# Mutating a nanobody against a Eubacteriales HTH-like domain-containing protein

Target, an HTH-like domain-containing protein from Eubacteriales: MDGKTLAGILREKYQGASRNEAACQVHLFGIQYAEVLRECSWPLREIVKESGIGMGYLSEVNKGIKLARYVQLKEEIAPGDAPTQNGKL

Starting nanobody binder, numbered sequentially along the chain: QVKLQQSGGGLVQPGGSLRLSCAASESIRSVIRAGWYRQAPGNQRELVATITIEGDTNYADSVKGRFTISRDNAKNTVYLQMNNLEPGDTAVYYCNLEYLGLRGKKYDYWGQGTQVTVSS

Modelled complex:
């Protein structure tokens, strides 16, 4: 996954956050994409910089990445959805 | 389940314009790529246009300069503005949204299709 794409997702999670939930969404980004972020050729600092959310959130993304080994998300999209193979109908 | 509702197709004369819409039942903020595809009778489905979460666009050569893809994340909608339509644009148009789910898994969702007919 290209670092520009990951930066876009981080920006959208931040911008879409409810009042007082920006840090929570940044933590969720780190939890959801920890493995993808570790394998990305971009340093995490550059992903956060490209996202435009402010470099003070670098530590918050790192916290989410560390938590990924210990937590599982409750997000409903995975349990109720059947994954598709590359957009086939 | 994400459901995609397409609208905006129909019959138009050559040189006319149409705007296709693809509205998602869920937020599109984690859609990493959205696209429009078309299929004419007897042909394979072909790519028309794509837009990434970063706003980068790509177009088939046959539609460059005439078609514009856009996305409005606040309205959960992707659009295809089609100008200067030609008989060769006649097809069923499908929208596709590629979501990035948990642990980076990619999920594709397709709209039901809408007919576009360009005929004098």

Nothing was measured in a lab: structures and outcomes alike were computed predictions.

## Trial 1: R103I

Predicted binding after R103I deteriorated. Binder R103, in CDR3, had formed a backbone-to-backbone hydrogen bond with target Q32. Isoleucine has the same backbone groups, but its branching may have disfavored the loop shape needed. The variant could not be placed reliably, so the cause stayed uncertain. The starting design remained the running best.

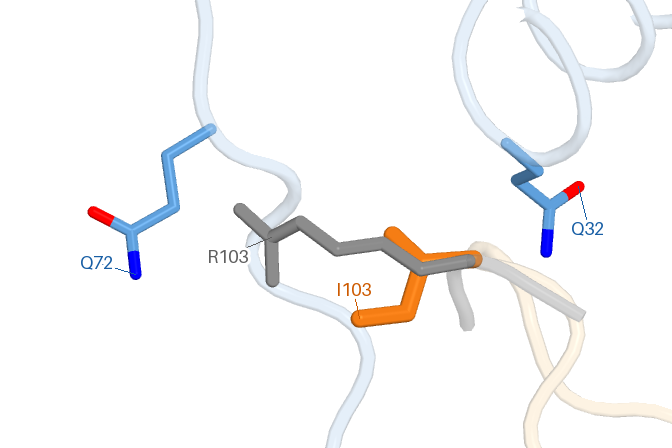
R103I laid onto the earlier pose, with the old side chain gray, the new one orange, and target Q32 and Q72 blue. Only one of the repeated predictions is pictured each time, with dashes for its possible hydrogen bonds; a bond that most other predictions lack is treated as absent in the text.

## Trial 2: E54N

E54N was predicted to be a large improvement. In CDR2, binder E54 had simply rested against target K4. Asparagine kept that packing and added hydrogen bonds to the target's K4 backbone and R11. An amide can both donate and accept hydrogen bonds, which probably suited this helix better than a carboxylate. Elsewhere, binder Y107 engaged target D81, while binder L102 left target L73. This became the running best.

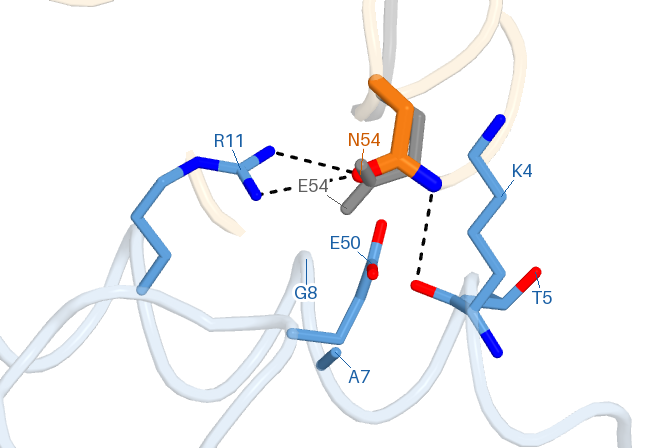
E54N beside target K4, T5, G8 and R11.

## Trial 3: G101N

With G101N, the binder was predicted to hold the target more loosely. This CDR3 glycine had only grazed target Y33, G80 and D81. Asparagine packed against target D81, but the pose shifted, and binder L100 lost its packing with target I9 and its backbone hydrogen bond to target Y33. The new contact apparently cost more than it offered.

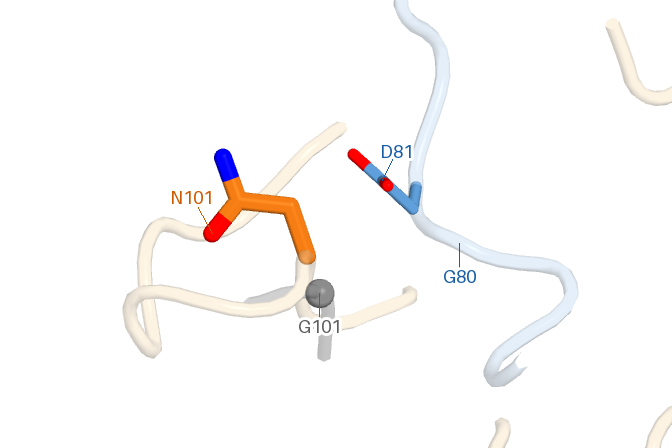
G101N beside target G80 and D81.

## Trial 4: I28L+S30D+N54E

With I28L+S30D+N54E made, the binder was expected to bind worse. In CDR1, position 28 made no lasting contact either way, while D30 gained a salt bridge to target K13 and hydrogen bonds to target Q32 and Y33. Binder E54 traded the asparagine's hydrogen bonds for one to target T5 and sat near the like-charged target D2. Binder R29 and D56 lost their salt bridges. No single mutation could be blamed.

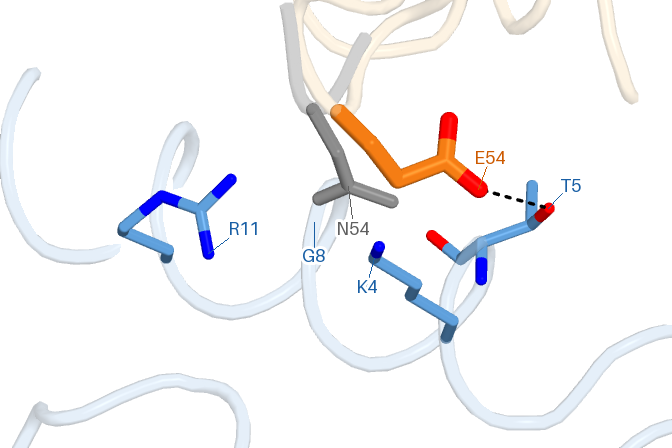
N54E beside target K4, T5, G8 and R11.

## Trial 5: I53L

Against the running best, I53L was predicted to be far weaker. Binder I53, in CDR2, had lain against target G8, I9 and E12, with its backbone hydrogen-bonded to target R11. Leucine kept the packing but lost the bond. The pose moved, and CDR3 lost hydrogen bonds to target Y33 and D81. The two side chains are isomers, which suggested that shape mattered here beyond hydrophobicity.

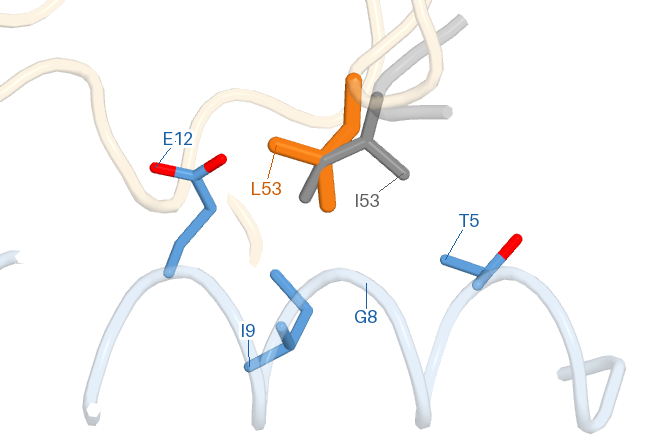
I53L beside target T5, G8, I9 and E12.

## Trial 6: I32Y+G101T+Y107L

When I32Y+G101T+Y107L was introduced, the modelled complex was far weaker. Binder I32, in CDR1, had packed against target T5 and I9, while in CDR3, G101 had skimmed the surface and Y107 had hydrogen-bonded to target D81. The mutations added bulk at the first two sites and removed a hydroxyl at the third. No dependable pose emerged to show which mattered.

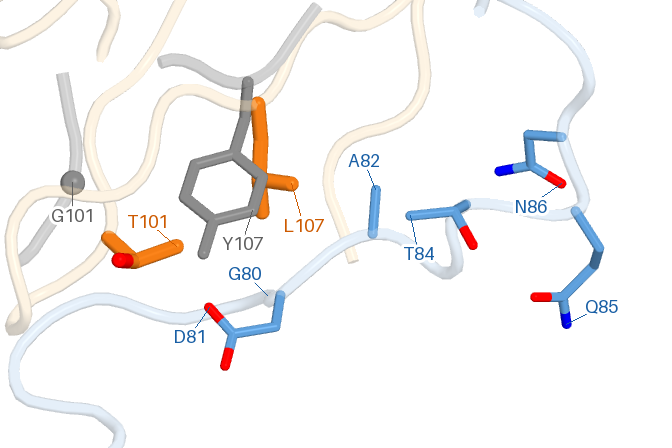
Y107L and G101T beside target G80, D81, T84 and Q85.

## Trial 7: G101P

After G101P, computed binding deteriorated. Proline reached target M1, but the binder shifted, and its L100 lost both its own contact with that methionine and its hydrogen bond to target Y33. Asparagine had broken the same bond, suggesting that glycine's small size or backbone freedom helped seat its neighbor.

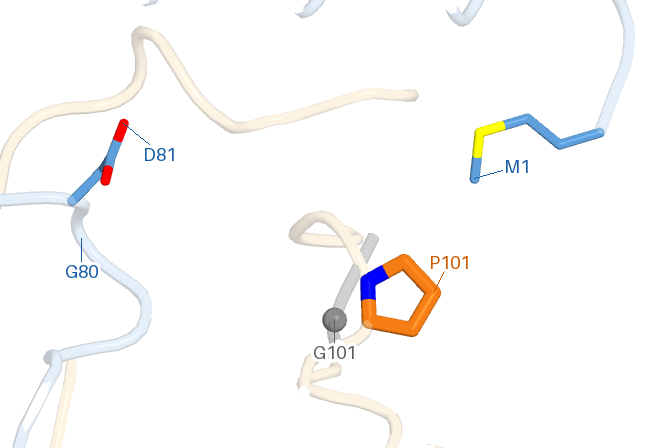
G101P beside target M1, G80 and D81.

## Trial 8: R29T+N54F+Y109A

R29T+N54F+Y109A was predicted to be a large setback. Binder R29, in CDR1, had formed a salt bridge with target E12, binder N54 had hydrogen-bonded to target K4 and R11, and binder Y109, in CDR3, had touched target T84. The replacements removed a charge, an amide and a ring, respectively. Any could have mattered, and the variant's placement was too uncertain to interpret.

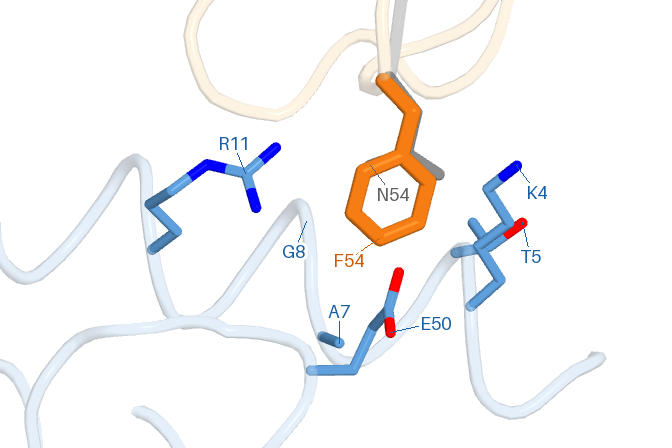
N54F beside target K4, T5, G8 and R11.

## Trial 9: R29S+Y99G+G104W

Carrying R29S+Y99G+G104W, the binder was predicted to bind far more loosely. Serine could not reproduce the salt bridge to target E12. In CDR3, Y99 had only brushed target G80, and binder G104 had done the same at target Y33 and V36. Such large size changes may have reshaped the loop, though no reliable pose was available to confirm it.

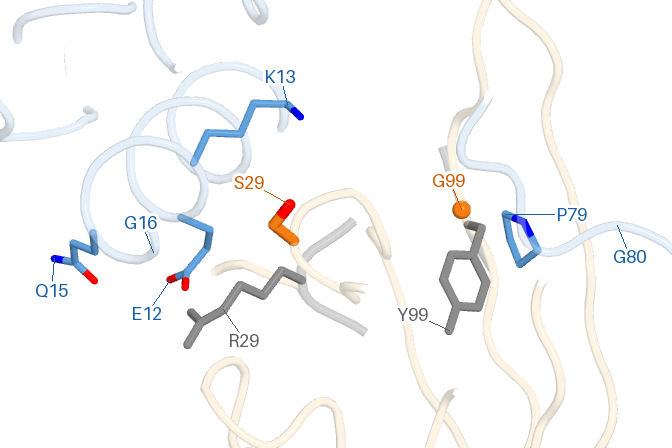
R29S and Y99G beside target E12, G16, P79 and G80.

## Trial 10: N54E+Y99S+G101R

Once N54E+Y99S+G101R was made, the binder was expected to bind far worse. It gave up the amide that had bonded to target K4 and R11, and changed lightly contacting CDR3 residues near target G80. The new contacts could not be established, but the outcome agreed with the single mutations favoring binder N54 and G101.

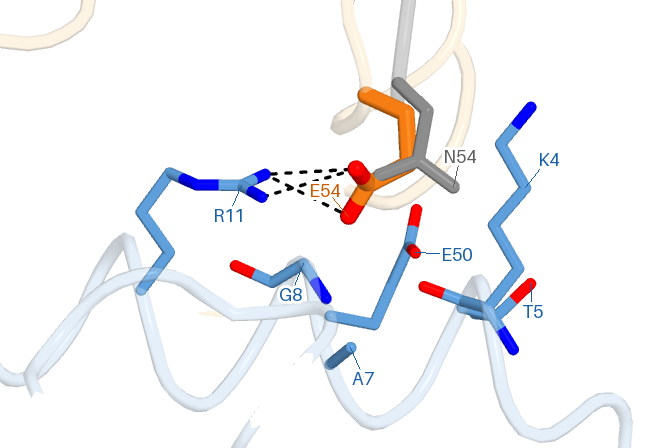
N54E beside target K4, A7, G8 and R11.

## Trial 11: S30T

Compared with the running best, S30T was predicted to be stronger. Binder S30 had made no stable contact, whereas threonine lightly touched target I9, E12 and K13. Its extra methyl group may have improved the fit against this helix, although such faint contacts explained the gain only partly. Binder L102 lost its packing with target A78. The running best now carried E54N+S30T.

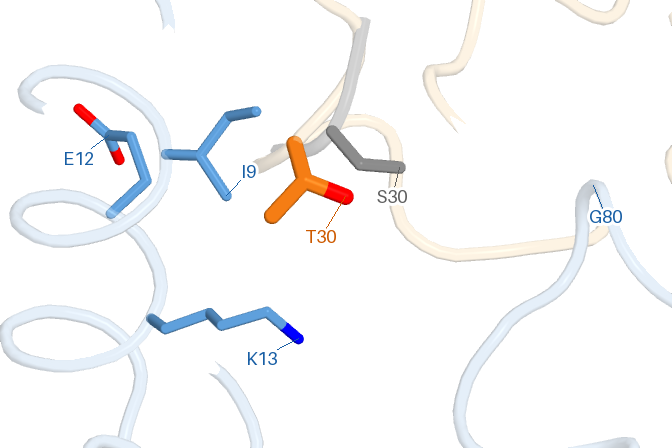
S30T beside target I9, E12 and K13.

## Trial 12: Y109I

When Y109I was introduced, the predicted complex was far weaker. In the running best, binder Y109 had hydrogen-bonded to the backbone of target P79. Isoleucine, shorter and nonpolar, found no steady partner. The shifted binder gained backbone hydrogen bonds to target Q32 but lost the salt bridge between its R29 and target E12. Contact with the target's loop may therefore have steadied the whole pose.

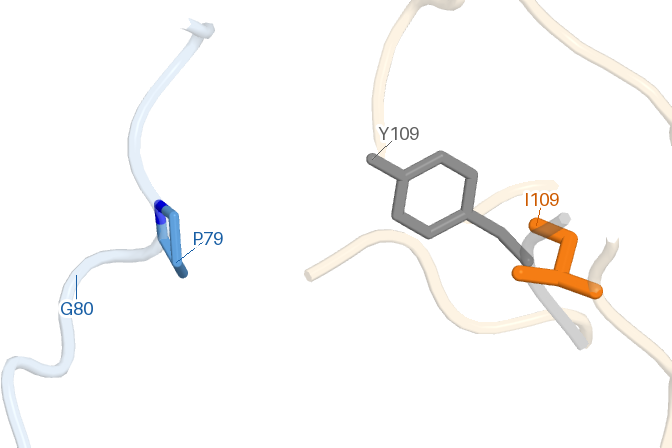
Y109I beside target P79 and G80.

## Trial 13: Y109R

Predicted binding after Y109R remained comparable. Arginine replaced the hydrogen bond to target P79 with packing against target G80, while the pose shifted and binder I53 left target T5. Unlike isoleucine, it still reached the target's loop, which may explain why it was tolerated. The running best kept Y109.

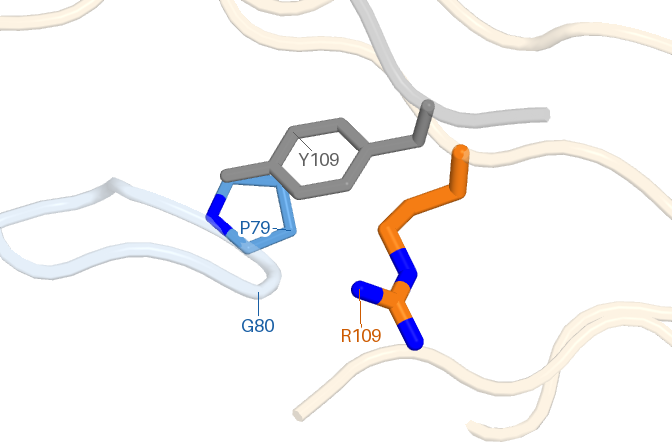
Y109R beside target P79 and G80.

## Trial 14: T30D

T30D was computed to be a large setback. Aspartate turned threonine's light contacts into a salt bridge with target K13, yet the pose moved and binder I53 lost its packing with target T5. These contacts did not fully explain the drop. A charge may have been costly beside the target's hydrophobic I9 and acidic E12, even with a lysine to pair with.

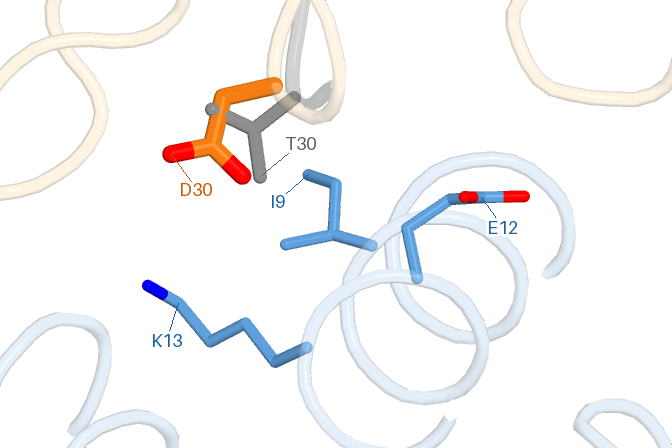
T30D beside target I9, E12 and K13.

## Trial 15: L102R+K105R+Y107R

With L102R+K105R+Y107R, all in CDR3, the binder was predicted to bind more tightly. Binder R102 kept leucine's contacts with target Q32 and D81, and position 105 still had no stable partner. Binder R107 gave up tyrosine's hydrogen bonds to target G80 and D81, bonding instead to the backbone of target A82 and P83 and packing against target G80 and T84. Arginine's long reach and multiple donors suit exposed loop carbonyls, though no mutation was tested alone.

Binder Q1 also bonded to target P83, and binder T30 settled against target I9 and K13, while binder D56 lost its salt bridge to target K4. All three mutations joined the running best.

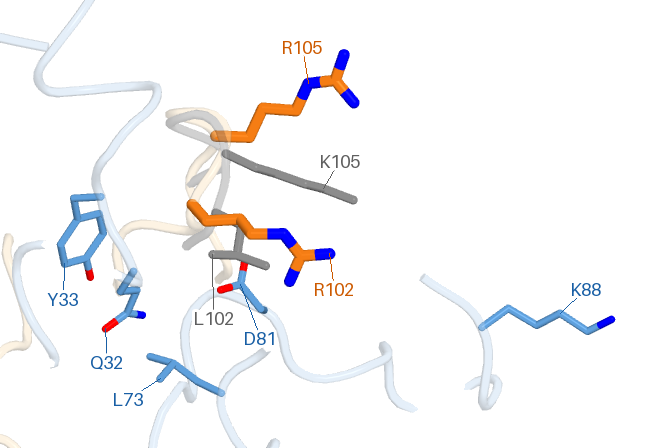
L102R and K105R beside target Q32, Y33, L73, D81 and K88.

## Trial 16: Y109K

With Y109K made, the binder was expected to bind worse. Tyrosine had both packed against target P79 and bonded to its backbone, while lysine held no steady contact. The contacts just gained by binder Q1 and T30 also disappeared. Arginine had been tolerated in the previous running best, so staying in touch with the loop seemed more important than positive charge.

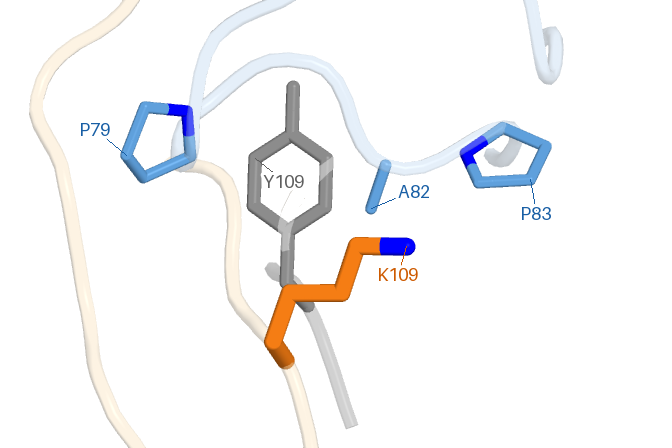
Y109K beside target P79, A82 and P83.

## Trial 17: Y99P+R102H+Y109G

Against the running best, Y99P+R102H+Y109G was predicted to be far weaker. Both binder tyrosines had packed against target P79, and neither replacement did. Histidine lost arginine's hold on target D81 and only grazed target Q32. As the pose shifted, binder V2 also left target P79. The combined release of this loop probably drove the decline.

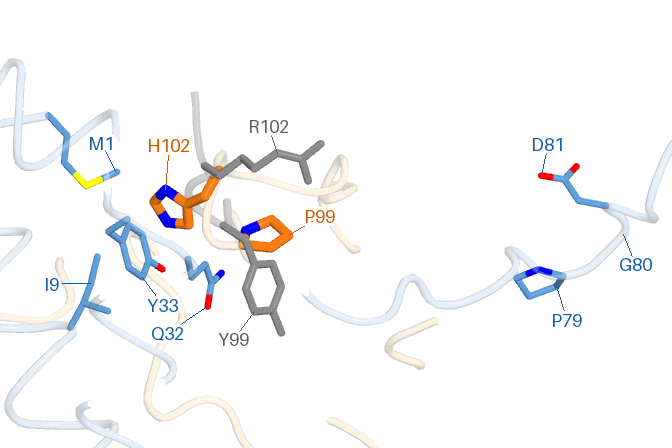
R102H and Y99P beside target Q32, Y33, P79 and D81.

## Trial 18: I53V+N54E+R102L

When I53V+N54E+R102L was introduced, the modelled complex was far weaker. The smaller valine touched target T5 and G8 but no longer I9 or E12. Glutamate again lost asparagine's hydrogen bonds and lay near target D2, and leucine lacked the backbone bond to target D81. Binder D56 regained its salt bridge to target K4, but this did not rescue the combination. The running best was unchanged.

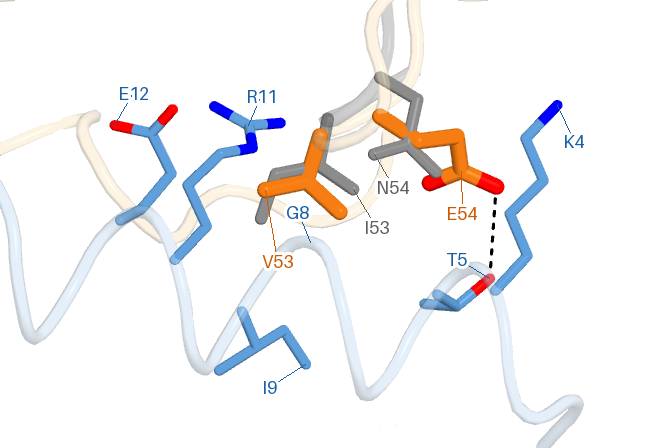
I53V and N54E beside target K4, T5, G8, I9, R11 and E12.

## The resulting design: S30T+E54N+L102R+K105R+Y107R

The overall best design came from trial 15: QVKLQQSGGGLVQPGGSLRLSCAASESIRTVIRAGWYRQAPGNQRELVATITINGDTNYADSVKGRFTISRDNAKNTVYLQMNNLEPGDTAVYYCNLEYLGRRGRKRDYWGQGTQVTVSS

It was predicted to bind far better than the starting design, with a confidently modelled interface.

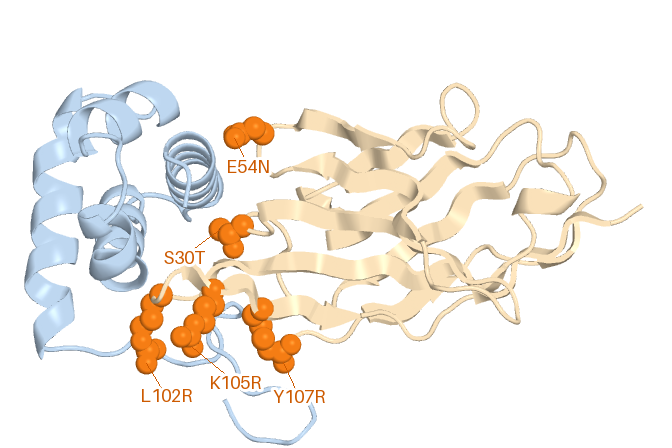
The whole final complex, with the target pale blue, the binder pale orange and the side chains that differ from the start as orange spheres.

## What this target wants from a binder

Along the target helix spanning K4 to G16, the predictions favored close fit and well-placed polar groups. Binder position 54 did best with a neutral amide bonding to target K4 and R11, the clearest single gain. Position 53 preferred isoleucine to leucine, and position 30 preferred small, uncharged threonine. Binder I32 supplied hydrophobic packing, and binder R29 and N73 paired with target E12, though none of these three was tested alone.

In CDR3, the favored designs kept hydrophobic L100 against target M1, I9 and Y33, with glycine next to it at 101. The target's P79 to T84 loop was held by binder tyrosines at 99 and 109, arginines at 102 and 107, and framework Q1 and V2. The arginines were supported only as a group with R105, and position 109 appeared to need a side chain that stayed in contact with the loop.

The predictions argued against acidic residues at binder positions 30 and 54, replacing G101, isoleucine at 103, and isoleucine or lysine at 109. They also favored judging the interface as a whole, since a new salt bridge or packing contact often came with losses elsewhere.